Scientist: What is the target, and where does the binder sit?

Colleague: It is the PpiC domain of the chaperone SurA from Albidiferax ferrireducens. An antibody Fv is modelled against a site made mostly of loops, with hydrophobic and charged side chains.

Scientist: The target sequence is: VTQSRARHILLRVSPQLTESAARDKLNEFKKRVAAGQADFAALARDHSQDGSAAQGGDLGWANPGMFVPEFEAVMNSLTPGQISEPLVSRFGVHLIQLME

The starting Fv is: VH: DVQLQESGPSLVKPSQTLSLTCSVTGDSFFRGDWSWIRKFPGNRLEYMGYVYIPYGEDYNPSLKSRISITRDTSKNQYYLDLNSVTTEDTATYYCANDNVLYWGQGTLVTVSA VL: DIVLTQSPATLSVTPGNSVSLSCRASQSVDRRLHWYQQKSHESPRLLIKYASTLASGIPSRFSGSGSGTDFTLSINSVETEDFGMYFCQQEYYMVPTFGGGTKLEIK

This is the structural model for those sequences.
């Protein structure tokens, strides 16, 4: 059984931020991080609407089955350091980075 | 099957902290979010907040200054603390698992001097 | 907050007849609308998720339809065990909200 450590940025869908706008915003964050122009943890602290925001989006170590299925599927498709495409879940839109 | 059971006091005085425990039994009970919901007299339901394992937790903004939801995975429990209660917090409190789609039986908590 | 308005507040029906319950959202919630049943002295039970998907173990006489702002729960050939309260709930916005409920009672 392999544990994964991940972090994420969650943007909630609202009348002021549609699902498509949230995807666009997260893609912009992804581009800036990939280019070395932004820090993922800082973006999470500034923008994420999840309780992990204060810890830079860090979700810690998790056993298989601890995440919701759609999140876990994306996380399992990543290699360490890789940032996902934006993912829609019942909680909003996520940008996921696998740490280890 | 996942089974949820609320426990805690049925009477709390104003200004005190309401503390409830949800005990979880059954298969795969750590998946998804674990939430607290309350039903006021008059049948109005209010979603209070959730904890994801391991995502963390988040809360209804109307309660954010006085609510805490925490978990203890070694005991298969999660907890509600609601500070500074008033008589308007009198309600039946439920724990629920959205991904498993089960609710506990509910526990009536009366806030009265 | 997204307000969910359920109508009618009370619906009286003879067992064997069919009924429809309405839930209207103040803003679009896409298809992220769920229906729950709560019988007297019991906890709520999920009936329909995502507007139209029947939850596990729920009889096929229950069905849901709608998207956006207008949603309907239908019960074909109501049985005596179906009497109780019905609530809709949206989860499109993460402060989920519930409707005020419809009481289904024997005529």
């Amino acid at each position: 059984v392999t544990q994964s450590r991940a972090r994420h940025i969650l943007l909630r869908v609202s009348p002021q931020l549609t699902e498509s706008a949230a995807r666009d915003k997260l893609n912009e964050f992804k581009k800036r991080v990939a280019a070395g122009q932004a820090d993922f943890a800082a973006l999470a602290r500034d923008h994420s609407q999840d309780g992990s925001a204060a810890q830079g989006g860090d979700l810690g170590w998790a056993n298989p089955g601890m995440f919701v299925p759609e999140f876990e599927a994306v996380m399992n498709s990543l290699t360490p350091g890789q940032i996902s495409e934006p993912l829609v879940s019942r909680f909003g839109v996520h940008l996921i980075q696998l740490m280890e | 099957d996942v089974q949820l059971q609320e426990s805690g006091p049925s009477l709390v005085k104003p200004s005190q902290t309401l503390s409830l425990t949800c005990s979880v039994t059954g298969d795969s009970f750590f998946r998804g979010d674990w939430s607290w919901i309350r039903k006021f007299p008059g049948n109005r339901l209010e979603y209070m907040g959730y904890v994801y394992i391991p995502y963390g937790e988040d809360y209804n903004p109307s309660l954010k200054s006085r609510i805490s939801i925490t978990r203890d995975t070694s005991k298969n429990q999660y907890y509600l603390d609601l500070n500074s209660v008033t008589t308007e917090d009198t309600a039946t409190y439920y724990c629920a698992n959205d991904n498993v789609l089960y609710w506990g039986q509910g526990t009536l908590v009366t806030v009265s001097a | 907050d997204i307000v969910l308005t359920q109508s009618p507040a009370t619906l009286s029906v003879t067992p064997g007849n069919s009924v429809s319950l309405s839930c209207r959202a103040s803003q679009s919630v896409d298809r992220r609308l769920h229906w729950y049943q709560q019988k007297s002295h019991e906890s709520p039970r999920l009936l329909i998720k995502y507007a139209s998907t029947l939850a596990s173990g729920i009889p096929s006489r229950f069905s849901g339809s709608g998207s956006g702002t207008d949603f309907t729960l239908s019960i074909n050939s109501v049985e005596t065990e179906d009497f109780g309260m019905y609530f809709c709930q949206q989860e499109y916005y993460m402060v989920p909200t519930f409707g005020g409920g419809t009481k289904l009672e024997i005529k």

Binder residues carry HC or LC for heavy or light chain, and unprefixed residues are the target's. Numbering is sequential along each chain, with no antibody scheme.

Colleague: Every structure, gain and loss here is a computational estimate, not a measurement. Each candidate is built on and compared with the incumbent, the best design so far.

Scientist: Take HC R31Y, HC G32V and HC D58N. The arginine rests on G65, the glycine grazes M66 and V68, and the aspartate forms a salt bridge with R12. Is this candidate worth pursuing for binding?

Colleague: No, it is predicted to bind worse, so the starting design stays. No reliable pose emerges, but neutral asparagine cannot keep the salt bridge, which may contribute.

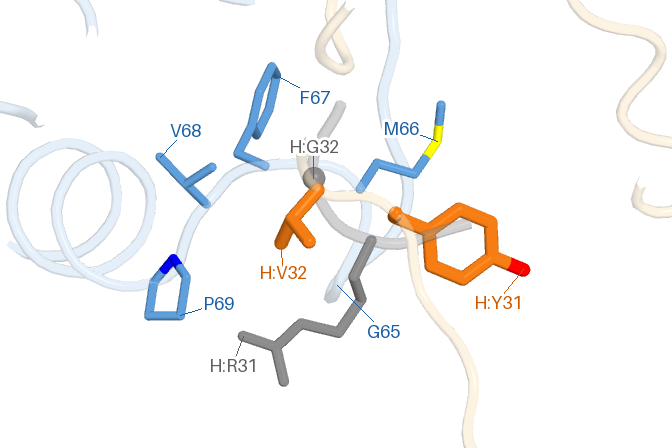
HC R31Y and HC G32V near G65, M66 and V68, with old side chains gray, new ones orange and target residues blue. Each close-up shows one of several predicted models, with close polar atoms joined by dashes; a bond that most other predictions lack is treated as absent in the text.

Scientist: HC F30 skims G65 and M66, HC Y52 lies against F91, and HC I53 brushes M66 and F67. With HC F30I, HC Y52F and HC I53L, does the binder become less sticky?

Colleague: No, it is predicted to be stickier, and becomes the incumbent. HC I30 still skims M66, HC F52 adds L59, and HC L53 settles against M66 and F67. Shedding a hydroxyl and moving a branch point probably suit this hydrophobic patch, though no replacement is isolated.

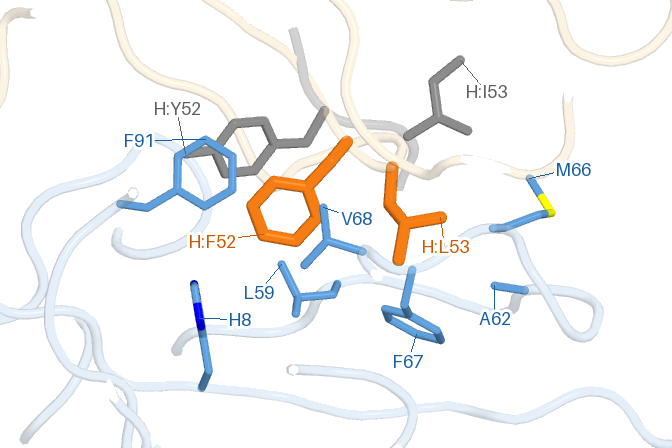
HC Y52F and HC I53L beside L59, M66, F67 and F91.

Scientist: HC Y50 hydrogen-bonds to R12 and contacts F91, HC Y55 meets S52 through packing and a backbone hydrogen bond, and HC G56 grazes D50 and L59. What verdict would you give HC Y50H, HC Y55R and HC G56A?

Colleague: Favourable; predicted binding goes up, and all are kept. HC H50 only brushes F91, HC R55 keeps the backbone bond and leans on L59, and HC A56 lightly meets D50 through S52 and L59. HC D58 loses its packing against R12, but HC L53 gains L59, HC P54 gains A62, and HC R31 pairs with E72. The loops may simply seat better together.

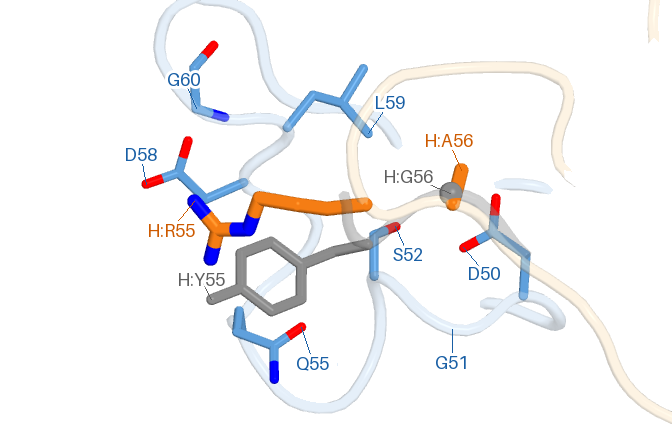
HC Y55R and HC G56A near D50, S52 and L59.

Scientist: HC P54 nestles among L59, A62, M66 and F67, LC Y92 contacts V13, and LC Y93 covers S14 and P15. Up, down, or flat: binding after HC P54E, LC Y92R and LC Y93F?

Colleague: Far down in the prediction, so the incumbent stays. The new contacts are uncertain, but placing a carboxylate in the proline's hydrophobic surroundings is probably costly.

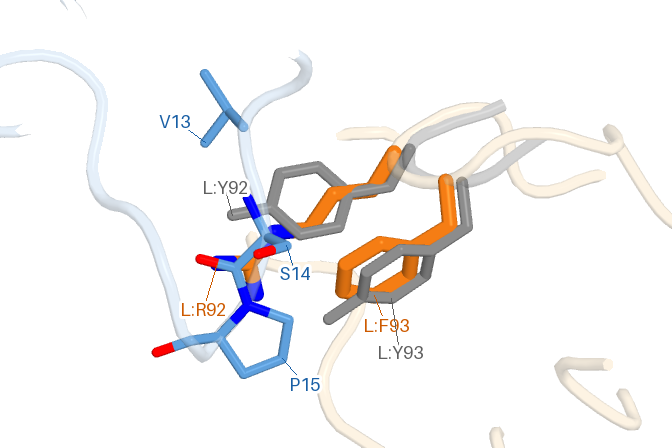
LC Y93F and LC Y92R laid onto the incumbent's pose, beside V13, S14 and P15.

Scientist: HC R31 touches G65 and pairs with E72, HC G32 grazes V68, and HC F52 contacts F91 and shares a backbone hydrogen bond with V68. Do HC R31N, HC G32F and HC F52R improve binding?

Colleague: No, they make predicted binding much worse and are dropped. Without a dependable pose, I can only suspect the lost charge pair, crowding at the glycine, or a charge replacing a packed ring.

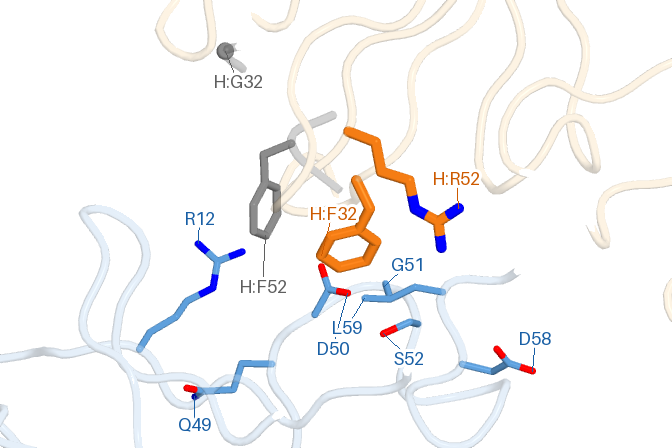
HC F52R and HC G32F, with target R12, D50, S52 and L59.

Scientist: HC G32 still grazes V68, and LC Y92 rests on V13. Is HC G32V with LC Y92T worth pursuing?

Colleague: No, it is expected to bind worse and is set aside. The valine finds no lasting contact, and the threonine hardly reaches V13. LC Y93 trades S14 for R12, while the HC R31 salt bridge and HC R55 backbone bond disappear. Perhaps valine disturbs a loop shape that glycine allows, though the replacements cannot be separated.

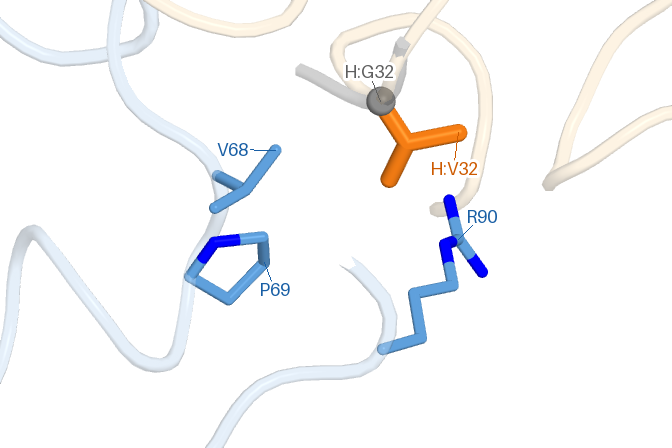
HC G32V near V68, P69 and R90.

Scientist: HC E57 shares a backbone hydrogen bond with G51, and LC Y93 lies over S14 and P15. With HC E57T and LC Y93R, does the binder become less sticky?

Colleague: No, it is modelled as stickier and takes over. HC T57 just brushes G51, and LC R93 skims S14 and Q16. However, HC F52 gains L10 and LC Y92 gains P15, so the benefit may be indirect. Removing a negative charge near the target's D50 could also help.

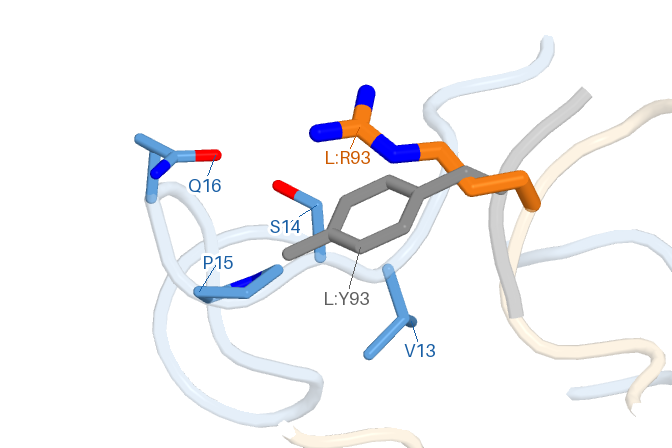
LC Y93R beside S14, P15 and Q16.

Scientist: HC V100 has no persistent target contact, while LC Y92 now sits against S14 and P15. What is your verdict on HC V100G with LC Y92L?

Colleague: Favourable; computed binding goes up, and both carry forward. Neither new residue holds a steady contact, although LC R93 now rests on P15. The contacts do not really explain this gain.

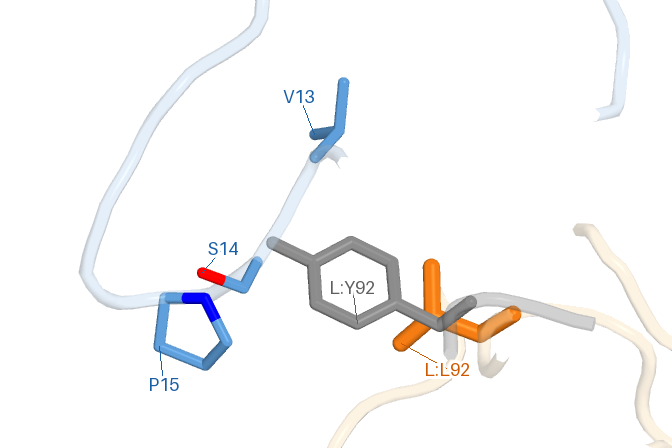
LC Y92L near V13, S14 and P15.

Scientist: HC G32 skims V68 and P69, HC F52 contacts L10 and F91 and bonds to the V68 backbone, and HC L53 fits against L59, F67 and F71. Up, down, or flat after HC G32V, HC F52W and HC L53W?

Colleague: Predicted binding is sharply down, and the incumbent holds. No trustworthy pose results. Every replacement adds bulk, so they plausibly overfill an already snug region.

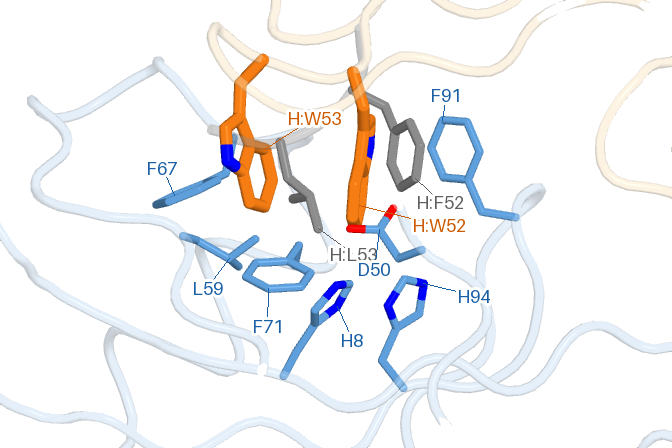
HC F52W and HC L53W, with L59, F67, F71 and F91.

Scientist: HC L53 has those same partners, and HC R55 leans on L59 and hydrogen-bonds to the target's D58 backbone. Do HC L53A and HC R55N improve binding?

Colleague: No, predicted binding is far worse, so neither stays. HC N55 keeps the arginine's partners and adds a backbone bond to S52. HC A53 retains L59 and F67 but loses F71. HC F52 picks up F71 while losing L10 and its V68 bond, and HC P54 loses L59. Alanine may leave a gap that the loop rearranges to fill.

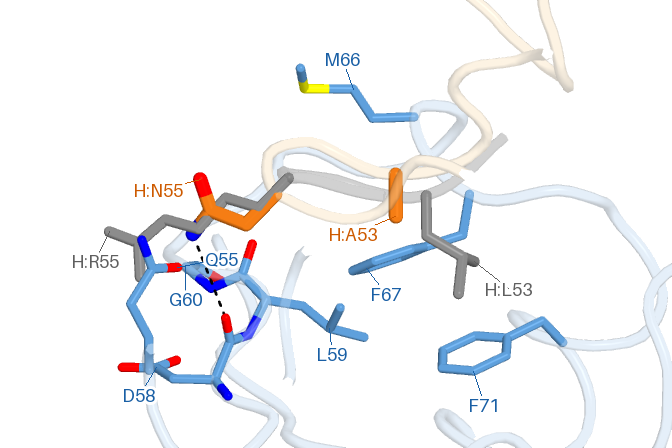
HC R55N and HC L53A beside target D58, L59, F67 and F71.

Scientist: HC F29 lies on P64 and G65, HC P54 occupies its hydrophobic niche, and HC R55 holds target D58 and L59. Is the candidate with HC F29D, HC P54S and HC R55H worth pursuing?

Colleague: No, it is predicted to bind far worse and is discarded. Its placement is unresolved, but polar side chains probably substitute poorly for nonpolar rings, and serine lacks proline's rigidity.

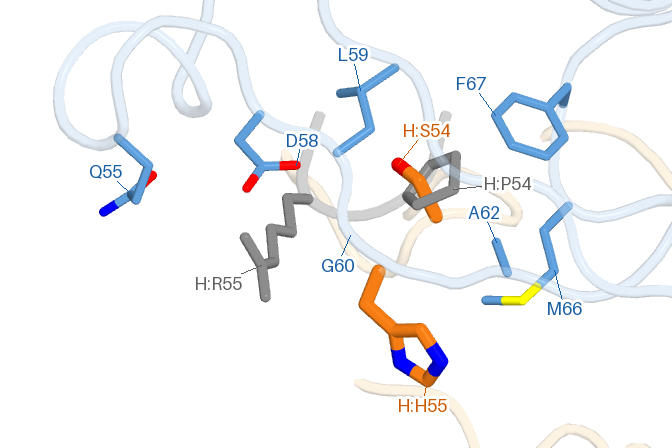
HC P54S and HC R55H laid onto the incumbent's pose, near L59, A62, M66 and F67.

Scientist: HC F29 covers P64 and G65, HC T57 grazes G51, and HC D58 pairs with R12. With HC F29W, HC T57S and HC D58S, does the binder become less sticky?

Colleague: Yes, much less sticky by prediction, leaving the incumbent in place. There is no convincing pose to inspect. Losing the acid opposite R12 may hurt, as suspected for HC D58N, and tryptophan may be too large.

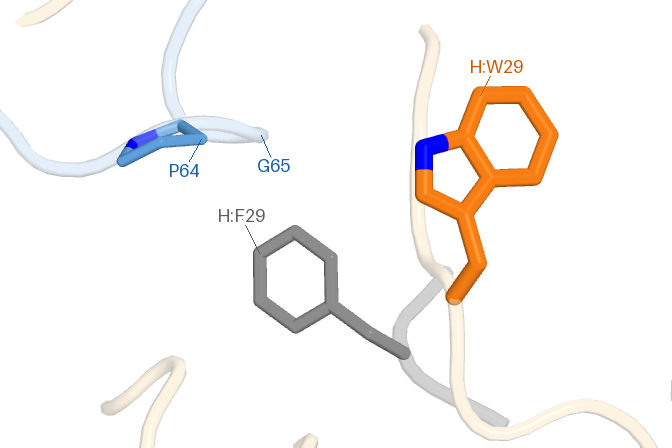
HC F29W beside P64 and G65.

Scientist: HC G32 brushes V68 and P69, HC F52 engages L10, F91 and V68, and LC E91 forms a salt bridge with R90. What verdict would you give HC G32V, HC F52N and LC E91P?

Colleague: Unfavourable; modelled binding falls steeply, and none is kept. The candidate cannot be placed reliably. Removing an aromatic anchor, a charge partner and a flexible glycine together offers several possible causes.

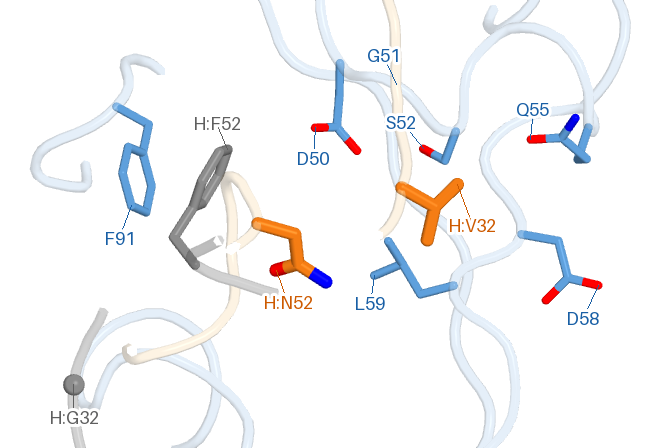
HC F52N and HC G32V, with S52, L59 and F91.

Scientist: HC D33 pairs with R90 and contacts F91, HC R55 holds target D58 and L59, and HC A56 skims D50. Up, down, or flat: binding after HC D33E, HC R55S and HC A56F?

Colleague: Far down, as computed, so the incumbent remains. The geometry is uncertain. Glutamate keeps the charge but may overreach, serine offers less packing, and phenylalanine may crowd the loop.

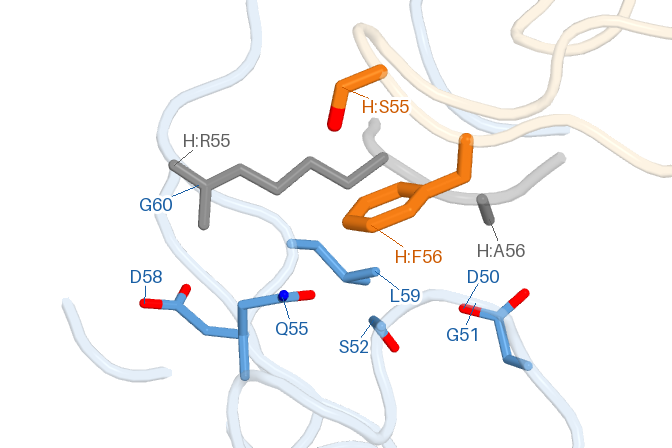
HC R55S and HC A56F near target D50, D58 and L59.

Scientist: LC Y50 lightly touches R90, and LC E91 makes a salt bridge to it. Do LC Y50D and LC E91T improve binding?

Colleague: No, they make expected binding much worse and are rejected. LC T91 only grazes R90, and LC D50 finds no stable partner. LC R93 gains S14, but HC F52 loses L10 and LC R32 loses its bond to the R90 backbone. The likely lesson is that an acid placed elsewhere cannot replace a well-aimed salt bridge.

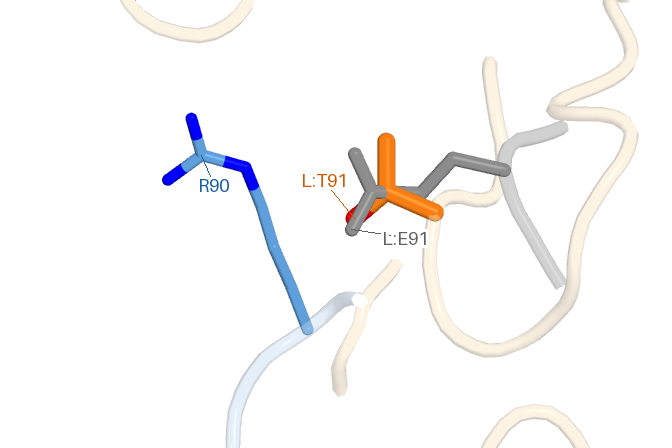
LC E91T beside R90.

Scientist: HC L53 contacts L59, F67 and F71, while HC P54 contacts L59, A62, M66 and F67. Is HC L53G with HC P54A worth pursuing?

Colleague: No, it is predicted to bind far worse, and the incumbent stands. No clear pose forms. Trimming these side chains probably removes hydrophobic packing and loosens the loop.

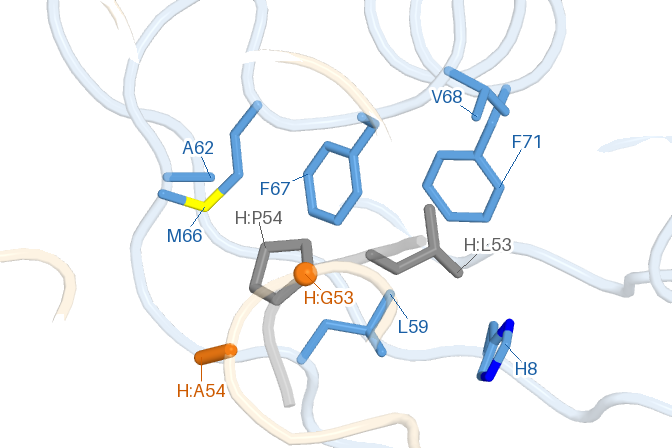
HC L53G and HC P54A near L59, A62, M66, F67 and F71.

Scientist: Which design is best overall?

Colleague: The incumbent, carrying HC F30I, HC Y50H, HC Y52F, HC I53L, HC Y55R, HC G56A, HC E57T, HC V100G, LC Y92L and LC Y93R. It is predicted to bind far better than the start, with a confidently modelled interface.

Its sequence is: VH: DVQLQESGPSLVKPSQTLSLTCSVTGDSFIRGDWSWIRKFPGNRLEYMGHVFLPRATDYNPSLKSRISITRDTSKNQYYLDLNSVTTEDTATYYCANDNGLYWGQGTLVTVSA VL: DIVLTQSPATLSVTPGNSVSLSCRASQSVDRRLHWYQQKSHESPRLLIKYASTLASGIPSRFSGSGSGTDFTLSINSVETEDFGMYFCQQELRMVPTFGGGTKLEIK

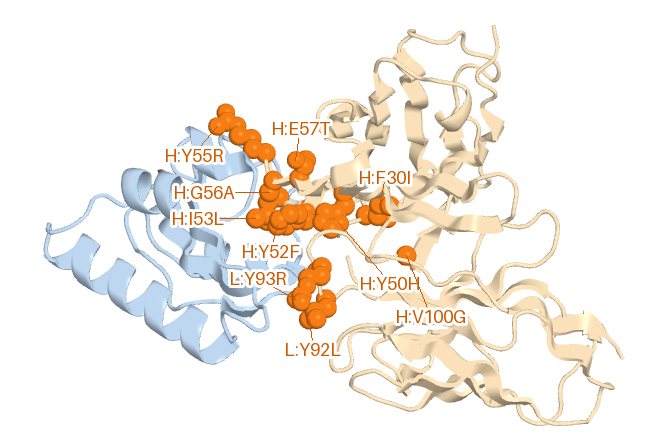
The whole final complex, with the target pale blue, the binder pale orange and side chains that differ from the start as orange spheres.

Scientist: So what does this target want from a binder?

Colleague: The predictions favour a closely fitted hydrophobic CDR-H2 tip: phenylalanine at HC 52 against L10 and F91, leucine at HC 53 against L59, F67 and F71, and proline at HC 54 against L59, A62, M66 and F67. Alongside, HC F29 covers P64 and G65, and HC R55 leans on L59.

Around that core, they favour well-placed charges: HC D33 and LC E91 for R90, HC D58 for R12, and HC R31 for E72. Because replacements come in groups, individual preferences remain inferences. Still, the predictions argue against enlarging HC G32, removing those charge partners, or making the hydrophobic tip much bulkier, smaller or more polar.